User: The target is a plasmid stabilization protein from the DPANN group.

Target sequence: MYEIFLQPPAEHFIKNLIKEKQKKILDKIEELSENPQKGHELLGRLKGLRSLRIDTYRVIYKIKSAKLIVYVLSVGNRGNVYSKNIQNP

Starting minibinder: QEALRRFVESLGDAASAVYLSVAVQVAEEGPEESDEEFARRFRRILERRARRGDRDAEALLRFLRRALRRLRGISLATLIFETVELLTQ

The two are predicted to dock like this:
Amino acid sequence: MYEIFLQPPAEHFIKNLIKEKQKKILDKIEELSENPQKGHELLGRLKGLRSLRIDTYRVIYKIKSAKLIVYVLSVGNRGNVYSKNIQNP
Amino acid sequence: QEALRRFVESLGDAASAVYLSVAVQVAEEGPEESDEEFARRFRRILERRARRGDRDAEALLRFLRRALRRLRGISLATLIFETVELLTQ
């Protein structure tokens, strides 16, 4: 089991979502405690980071395997042409 | 890098979250792109989000312009990746 720490940018993003989206994202983040490899590994200059997709959101995190810690660095919306999400901009 | 660290410390949590999410979006959409192509797509996504009213994207564009002016000789690509490193320590 990995411990999960939300960094301030991730906390800030999540707290400004409606409760329904907060719960959905937090539930998915909690799954990383048992399966930290669930997110897509990034390559190249972002090597070492992972991205977990939740609807239009992405959870950006890194794994500290020696410490059994997942650091959730940021959460963001994809910001694509589909900006019609009435629940959050 | 000490000067860049001070610029990055001036970013708020909201802007930092957008910065990381856009960097990840570019990485996921364009593997094997040159650093210059990465930088062009990074800026283009921020510009698109700013036109749609994303005030954090607007703040990031101002941040990039200010940093490029003050950190003489730094390329946009180098600025982007060095900032990601500082945000993900």

Every structure and every effect on binding discussed here comes from computation rather than experiment.

Would V18L be a step backward for this binder?

Advisor: No, it is a predicted step forward, and it is carried on. Neither valine nor leucine at this helix 2 position holds a steady contact with the target. Elsewhere, binder R49 gains a hydrogen bond to the backbone of target N77, while binder A14 loses its packing against target H12. The benefit may be indirect.

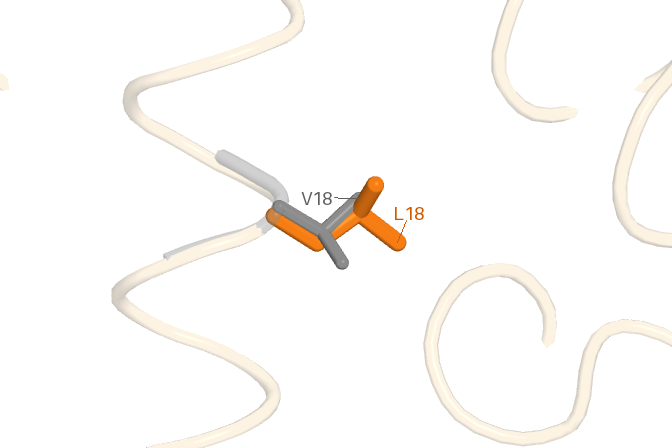
V18L, with the old side chain gray and the new one orange; target residues, blue in close-ups, are too distant to appear here. The close-ups each come from a single predicted structure, whose polar contacts are dashed; the text goes by what most predictions agree on, which may be fewer bonds.

User: What would you expect from adding L20Y/R52K?

Advisor: Expect far weaker binding. Binder L20, in helix 2, rests against target S74, while binder R52, in helix 3, grazes target I86. The variant cannot be placed reliably on the target. Tyrosine may be too bulky at position 20, but this trial doesn't separate the replacements. Both are dropped.

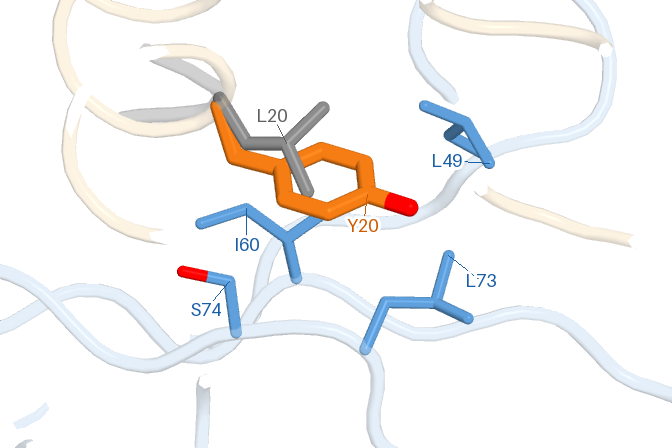
L20Y, with target L49, I60, L73 and S74.

User: Is S21N worth synthesizing if my goal is tighter binding?

Advisor: Yes, likely: predicted binding improves, so S21N joins V18L. The helix 2 serine only brushes target I60, S74 and G76. Asparagine packs against target G76 and hydrogen bonds to R58 and the backbone of N77. Its longer amide side chain seems to reach polar partners that serine cannot.

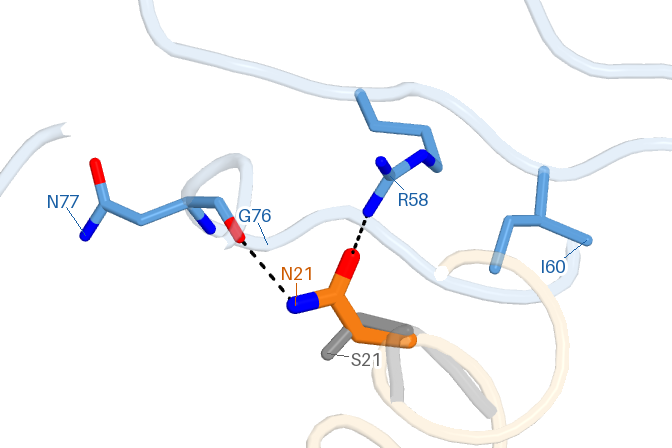
S21N, with target R58, I60, G76 and N77.

User: Would A14G/A17G set the binder back?

Advisor: No, modelled binding improves, and both replacements enter the best design so far. In helix 2, position 14 skims target H12 before and after. Binder A17 packs against target P9 and makes a backbone hydrogen bond to S74, whereas G17 only grazes them. These lighter contacts don't explain the gain, and neither glycine can be credited alone.

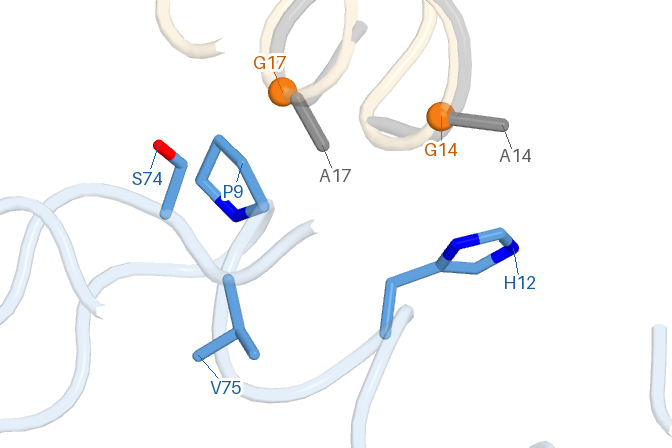
A14G/A17G, with target P9, H12, S74 and V75.

User: What should I expect if A23W is applied?

Advisor: Much weaker predicted binding, so alanine stays. Binder A23, in helix 2, hardly reaches target L46. Tryptophan packs against target R45 and L46, but binder E28 loses its hydrogen bond to target S51, and binder T88 loses its packing against target L73. The large ring plausibly disturbs the fit elsewhere.

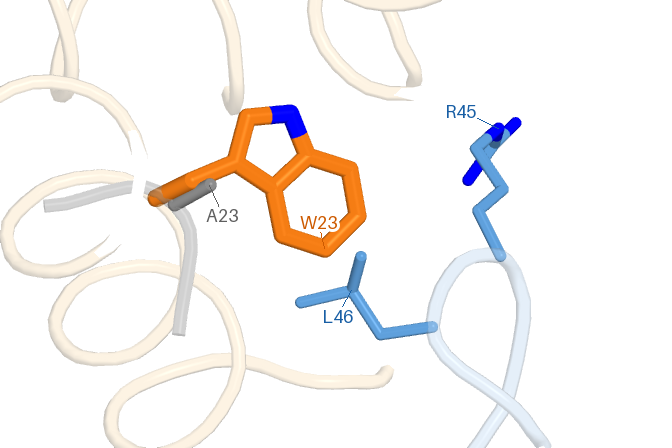
A23W, with target R45 and L46.

User: Is R52S worth making for tighter binding?

Advisor: Probably not; computed binding looks unchanged, and R52 remains. The binder's arginine makes only glancing contact with target S83, and serine has no lasting partner, so there appears to be little to lose.

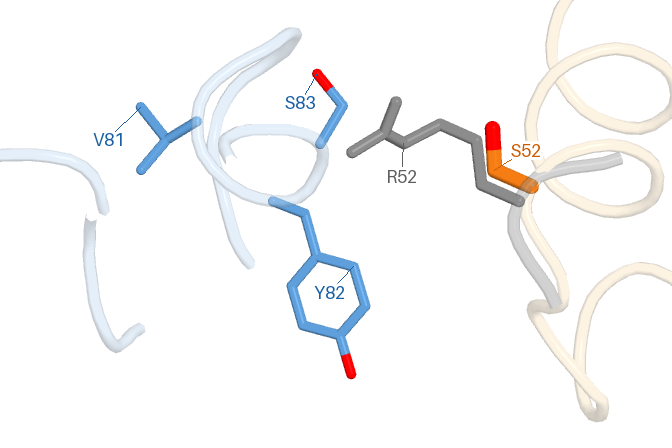
R52S, with target V81, Y82 and S83.

User: Would F81Y/T88R be a step backward?

Advisor: No, the prediction is more like standing still, and the pair isn't kept. Both sit in helix 5. Either ring at position 81 lies against target R45. Like threonine, binder R88 packs against target L49 and makes a backbone hydrogen bond to K62, but it trades contact with L73 for a hydrogen bond to the K47 backbone. Binder R49 also gains one to the backbone of target N77. Gains and losses may cancel.

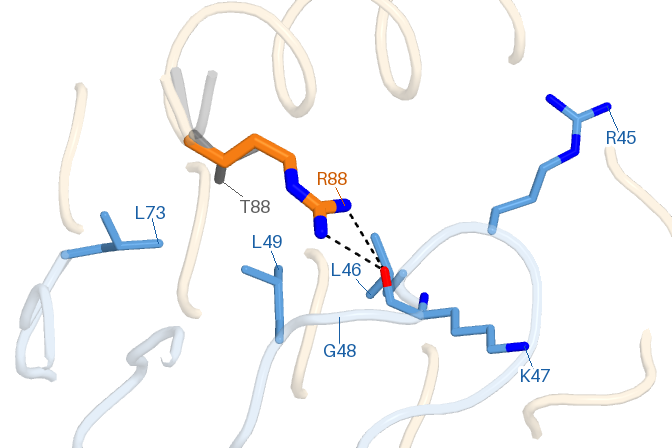
T88R, with target R45, L46, K47, G48, L49 and L73.

User: How would you expect R52Y to fare against the target?

Advisor: Expect roughly unchanged binding, so the best design so far stands. Tyrosine, like arginine, just brushes target S83, suggesting that the ring finds little to grip at this edge of the interface.

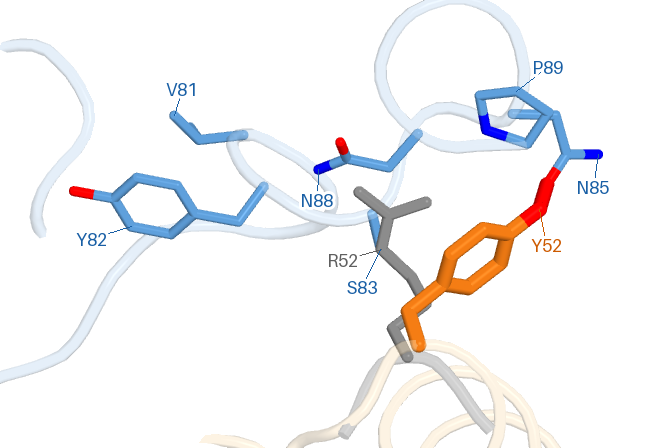
R52Y, with target V81, Y82, S83 and their neighbours.

User: Does F81V merit synthesis as a tighter binder?

Advisor: No, it is predicted to bind worse, and F81 stays. Valine still contacts target R45, binder F38 joins it there, and binder N21 gains a backbone hydrogen bond to target R58. Those contacts don't account for the loss. Possibly a flat aromatic ring covers arginine better than a short, branched side chain does.

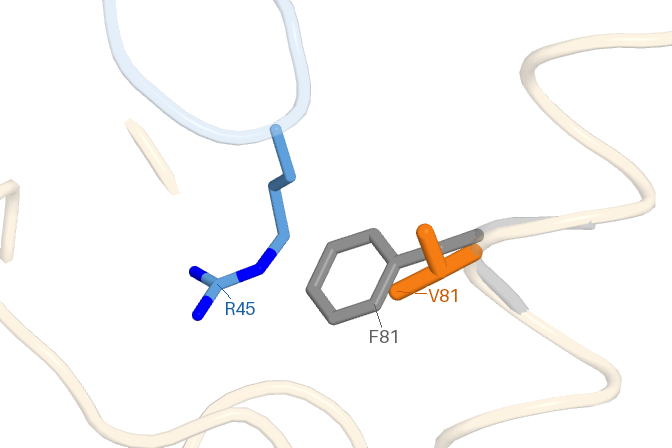
F81V, with target R45.

User: Would R52Y/T88W lose ground?

Advisor: Yes, modelled binding worsens, and the pair is dropped. Binder position 52 goes from grazing target S83 to packing against Y82. Binder W88 retains the contact with target L49 and the backbone hydrogen bond to K62, but swaps L73 for L46, which binder V84 no longer packs against. Since R52Y alone is neutral, T88W is the likelier cause, perhaps by displacing V84.

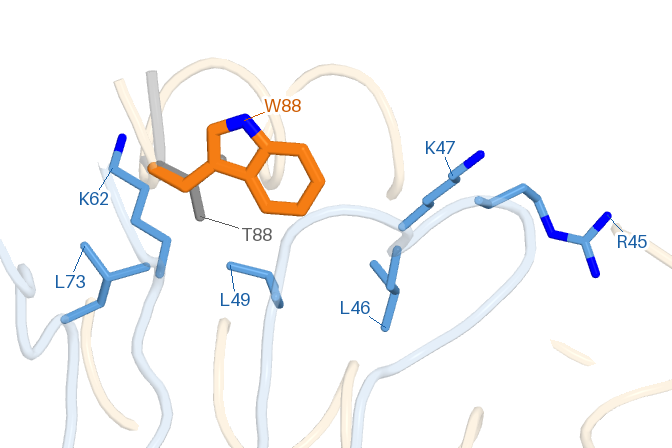
T88W, with target R45, L46, K47, L49, K62 and L73.

User: What would you expect from R48L?

Advisor: About the same predicted binding, so it isn't adopted. Binder R48, in helix 3, has no stable target contact, and leucine only skims target N85. The position seems too peripheral to matter much.

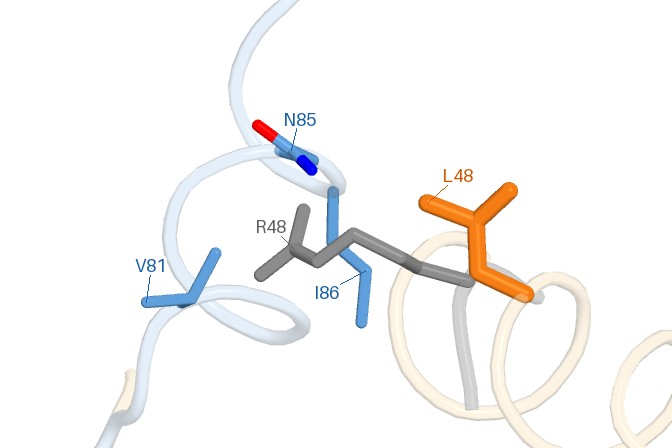
R48L, with target V81, N85 and I86.

User: If I want tighter binding, is G17V/N21K worth synthesizing?

Advisor: No, it is predicted to bind far worse and is discarded. In the best design so far, binder G17 lightly touches target P9 and S74. Binder N21 packs against target G76 and now hydrogen bonds to S74 and the G76 backbone. The variant has no dependable bound arrangement. Valine might crowd a close approach, or lysine might forfeit those bonds and bring positive charge near target R58.

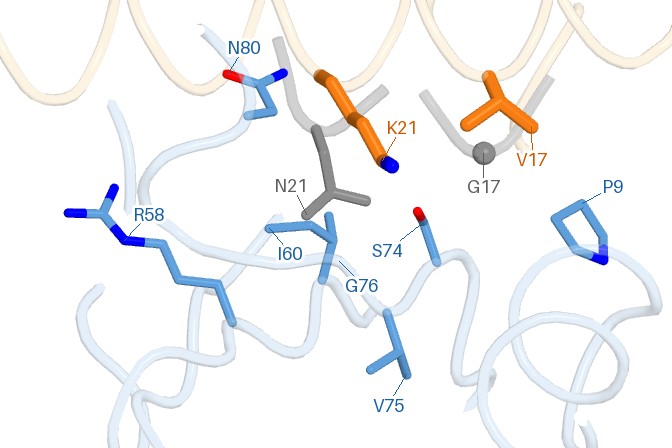
G17V/N21K, with target P9, R58, I60, S74, V75, G76 and N80.

User: Would V84A be a setback?

Advisor: Yes, computed binding weakens, so valine stays. Binder V84, in helix 5, nestles against target L46, which alanine scarcely reaches. Binder G17 gains a backbone hydrogen bond to target S74, apparently too little to repay the lost hydrophobic packing.

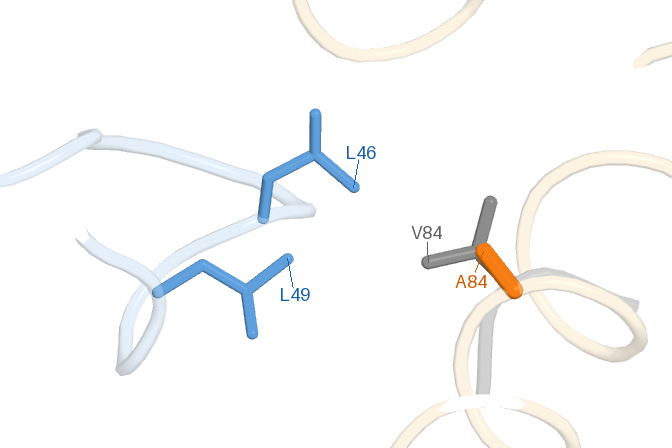
V84A, with target L46 and L49.

User: And what would you expect with V84Y?

Advisor: Expect weaker binding again, leaving V84 in place. Tyrosine keeps the packing against target L46, hydrogen bonds to its backbone and reaches L49, but binder E28 loses its packing against target L42. With both smaller and larger residues faring worse, this spot seems to suit valine's size.

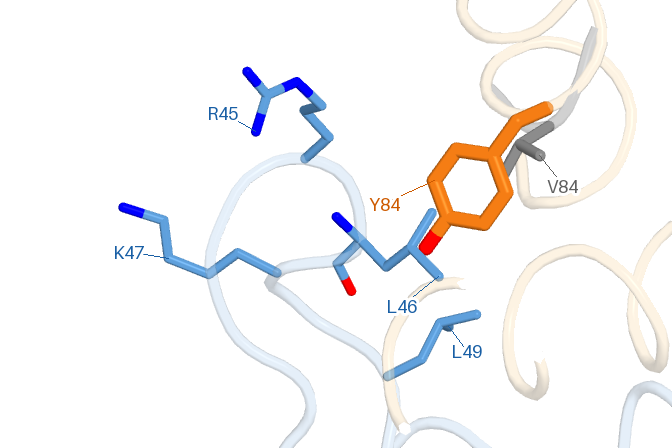
V84Y, with target R45, L46, K47 and L49.

User: Is E28I/R52I worth making to tighten binding?

Advisor: No, predicted binding is far worse, and neither is kept. Binder E28, in helix 2, packs against target L42, hydrogen bonds to S51 and forms a salt bridge with R78. Isoleucine contacts target L42 and R58 but can make neither polar link. Binder position 52 moves from brushing target S83 to packing against V81.

The binder also shifts, its G17 gaining a backbone hydrogen bond to target S74 and its Q25 a hydrogen bond to target R58. Because position 52 tolerates serine and tyrosine, the lost carboxylate is the main suspect, though no trial isolates it.

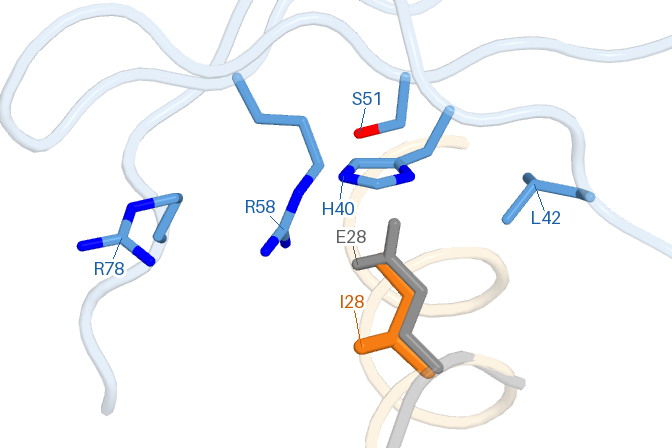
E28I, with target H40, L42, S51, R58 and R78.

User: Would L20N/E28Q be a step backward?

Advisor: Yes, a large one by prediction, so both are dropped. Binder L20 lies against target L73 and S74, and binder E28 engages target L42, S51 and R78. The variant's placement is too uncertain to read new contacts. Asparagine gives up hydrophobic surface and glutamine gives up the charge needed for a salt bridge; either or both could be responsible.

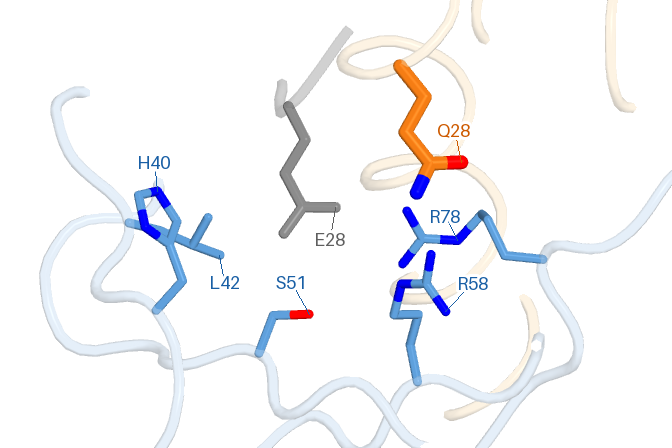
E28Q laid onto the earlier design's pose, with target H40, L42, S51, R58 and R78.

User: What would you expect if R49K were applied?

Advisor: Expect essentially the same binding, so R49 is retained. This helix 3 arginine only grazes target N77 in the best design so far, and lysine makes no persistent contact. The swap preserves the charge and seems to give up little.

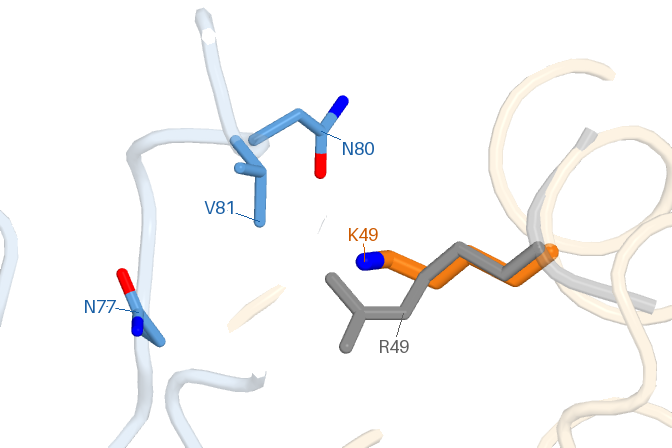
R49K, with target N77, N80 and V81.

User: Which design comes out best overall?

Advisor: The one carrying A14G/A17G/V18L/S21N. It is predicted to bind far better than the start, with a confidently modelled interface.

Final sequence: QEALRRFVESLGDGASGLYLNVAVQVAEEGPEESDEEFARRFRRILERRARRGDRDAEALLRFLRRALRRLRGISLATLIFETVELLTQ

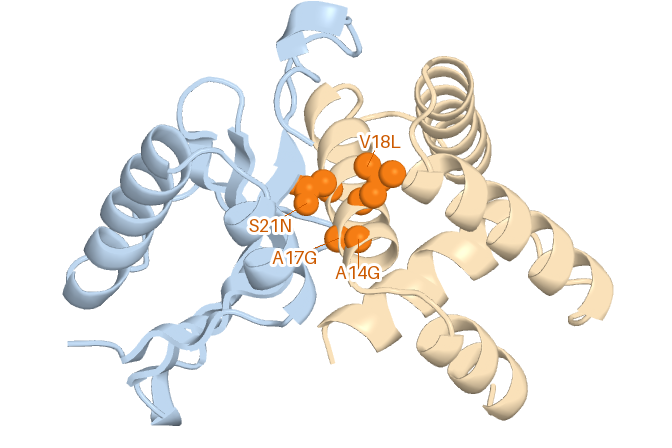
The whole final complex, with the target pale blue, the binder pale orange and the side chains that differ from the start as orange spheres.

User: What does this target want from a binder?

Advisor: The predictions favor an interface carried mainly by binder helices 2 and 5. On helix 2, that means leucine at 20 against target L73 and S74, asparagine at 21 bonding to target S74 and G76, and glutamate at 28 pairing with target S51 and R78. The evidence for 20 and 28 comes only from paired replacements. Glycines at 14 and 17 are favored together, as is leucine at 18, for reasons the contacts leave unclear.

On helix 5, the predictions favor an aromatic ring at 81 against target R45, valine at 84 against target L46, and threonine at 88 beside target L49 and L73, although arginine is tolerated there alongside F81Y.

Other modelled contacts go untested, including binder D13 with target P8 and H12, binder V24 with target L42 and I60, binder A27 with target L46, and the salt bridge from binder D35 to target R45. Single replacements at binder 48, 49 and 52 change little.

The predictions argue against tryptophan at 23 and probably 88, valine at 81, alanine or tyrosine at 84, G17V/N21K, and the pairs that replace L20 or E28. Several of these add contacts yet weaken predicted binding, so weigh each new contact against what it displaces.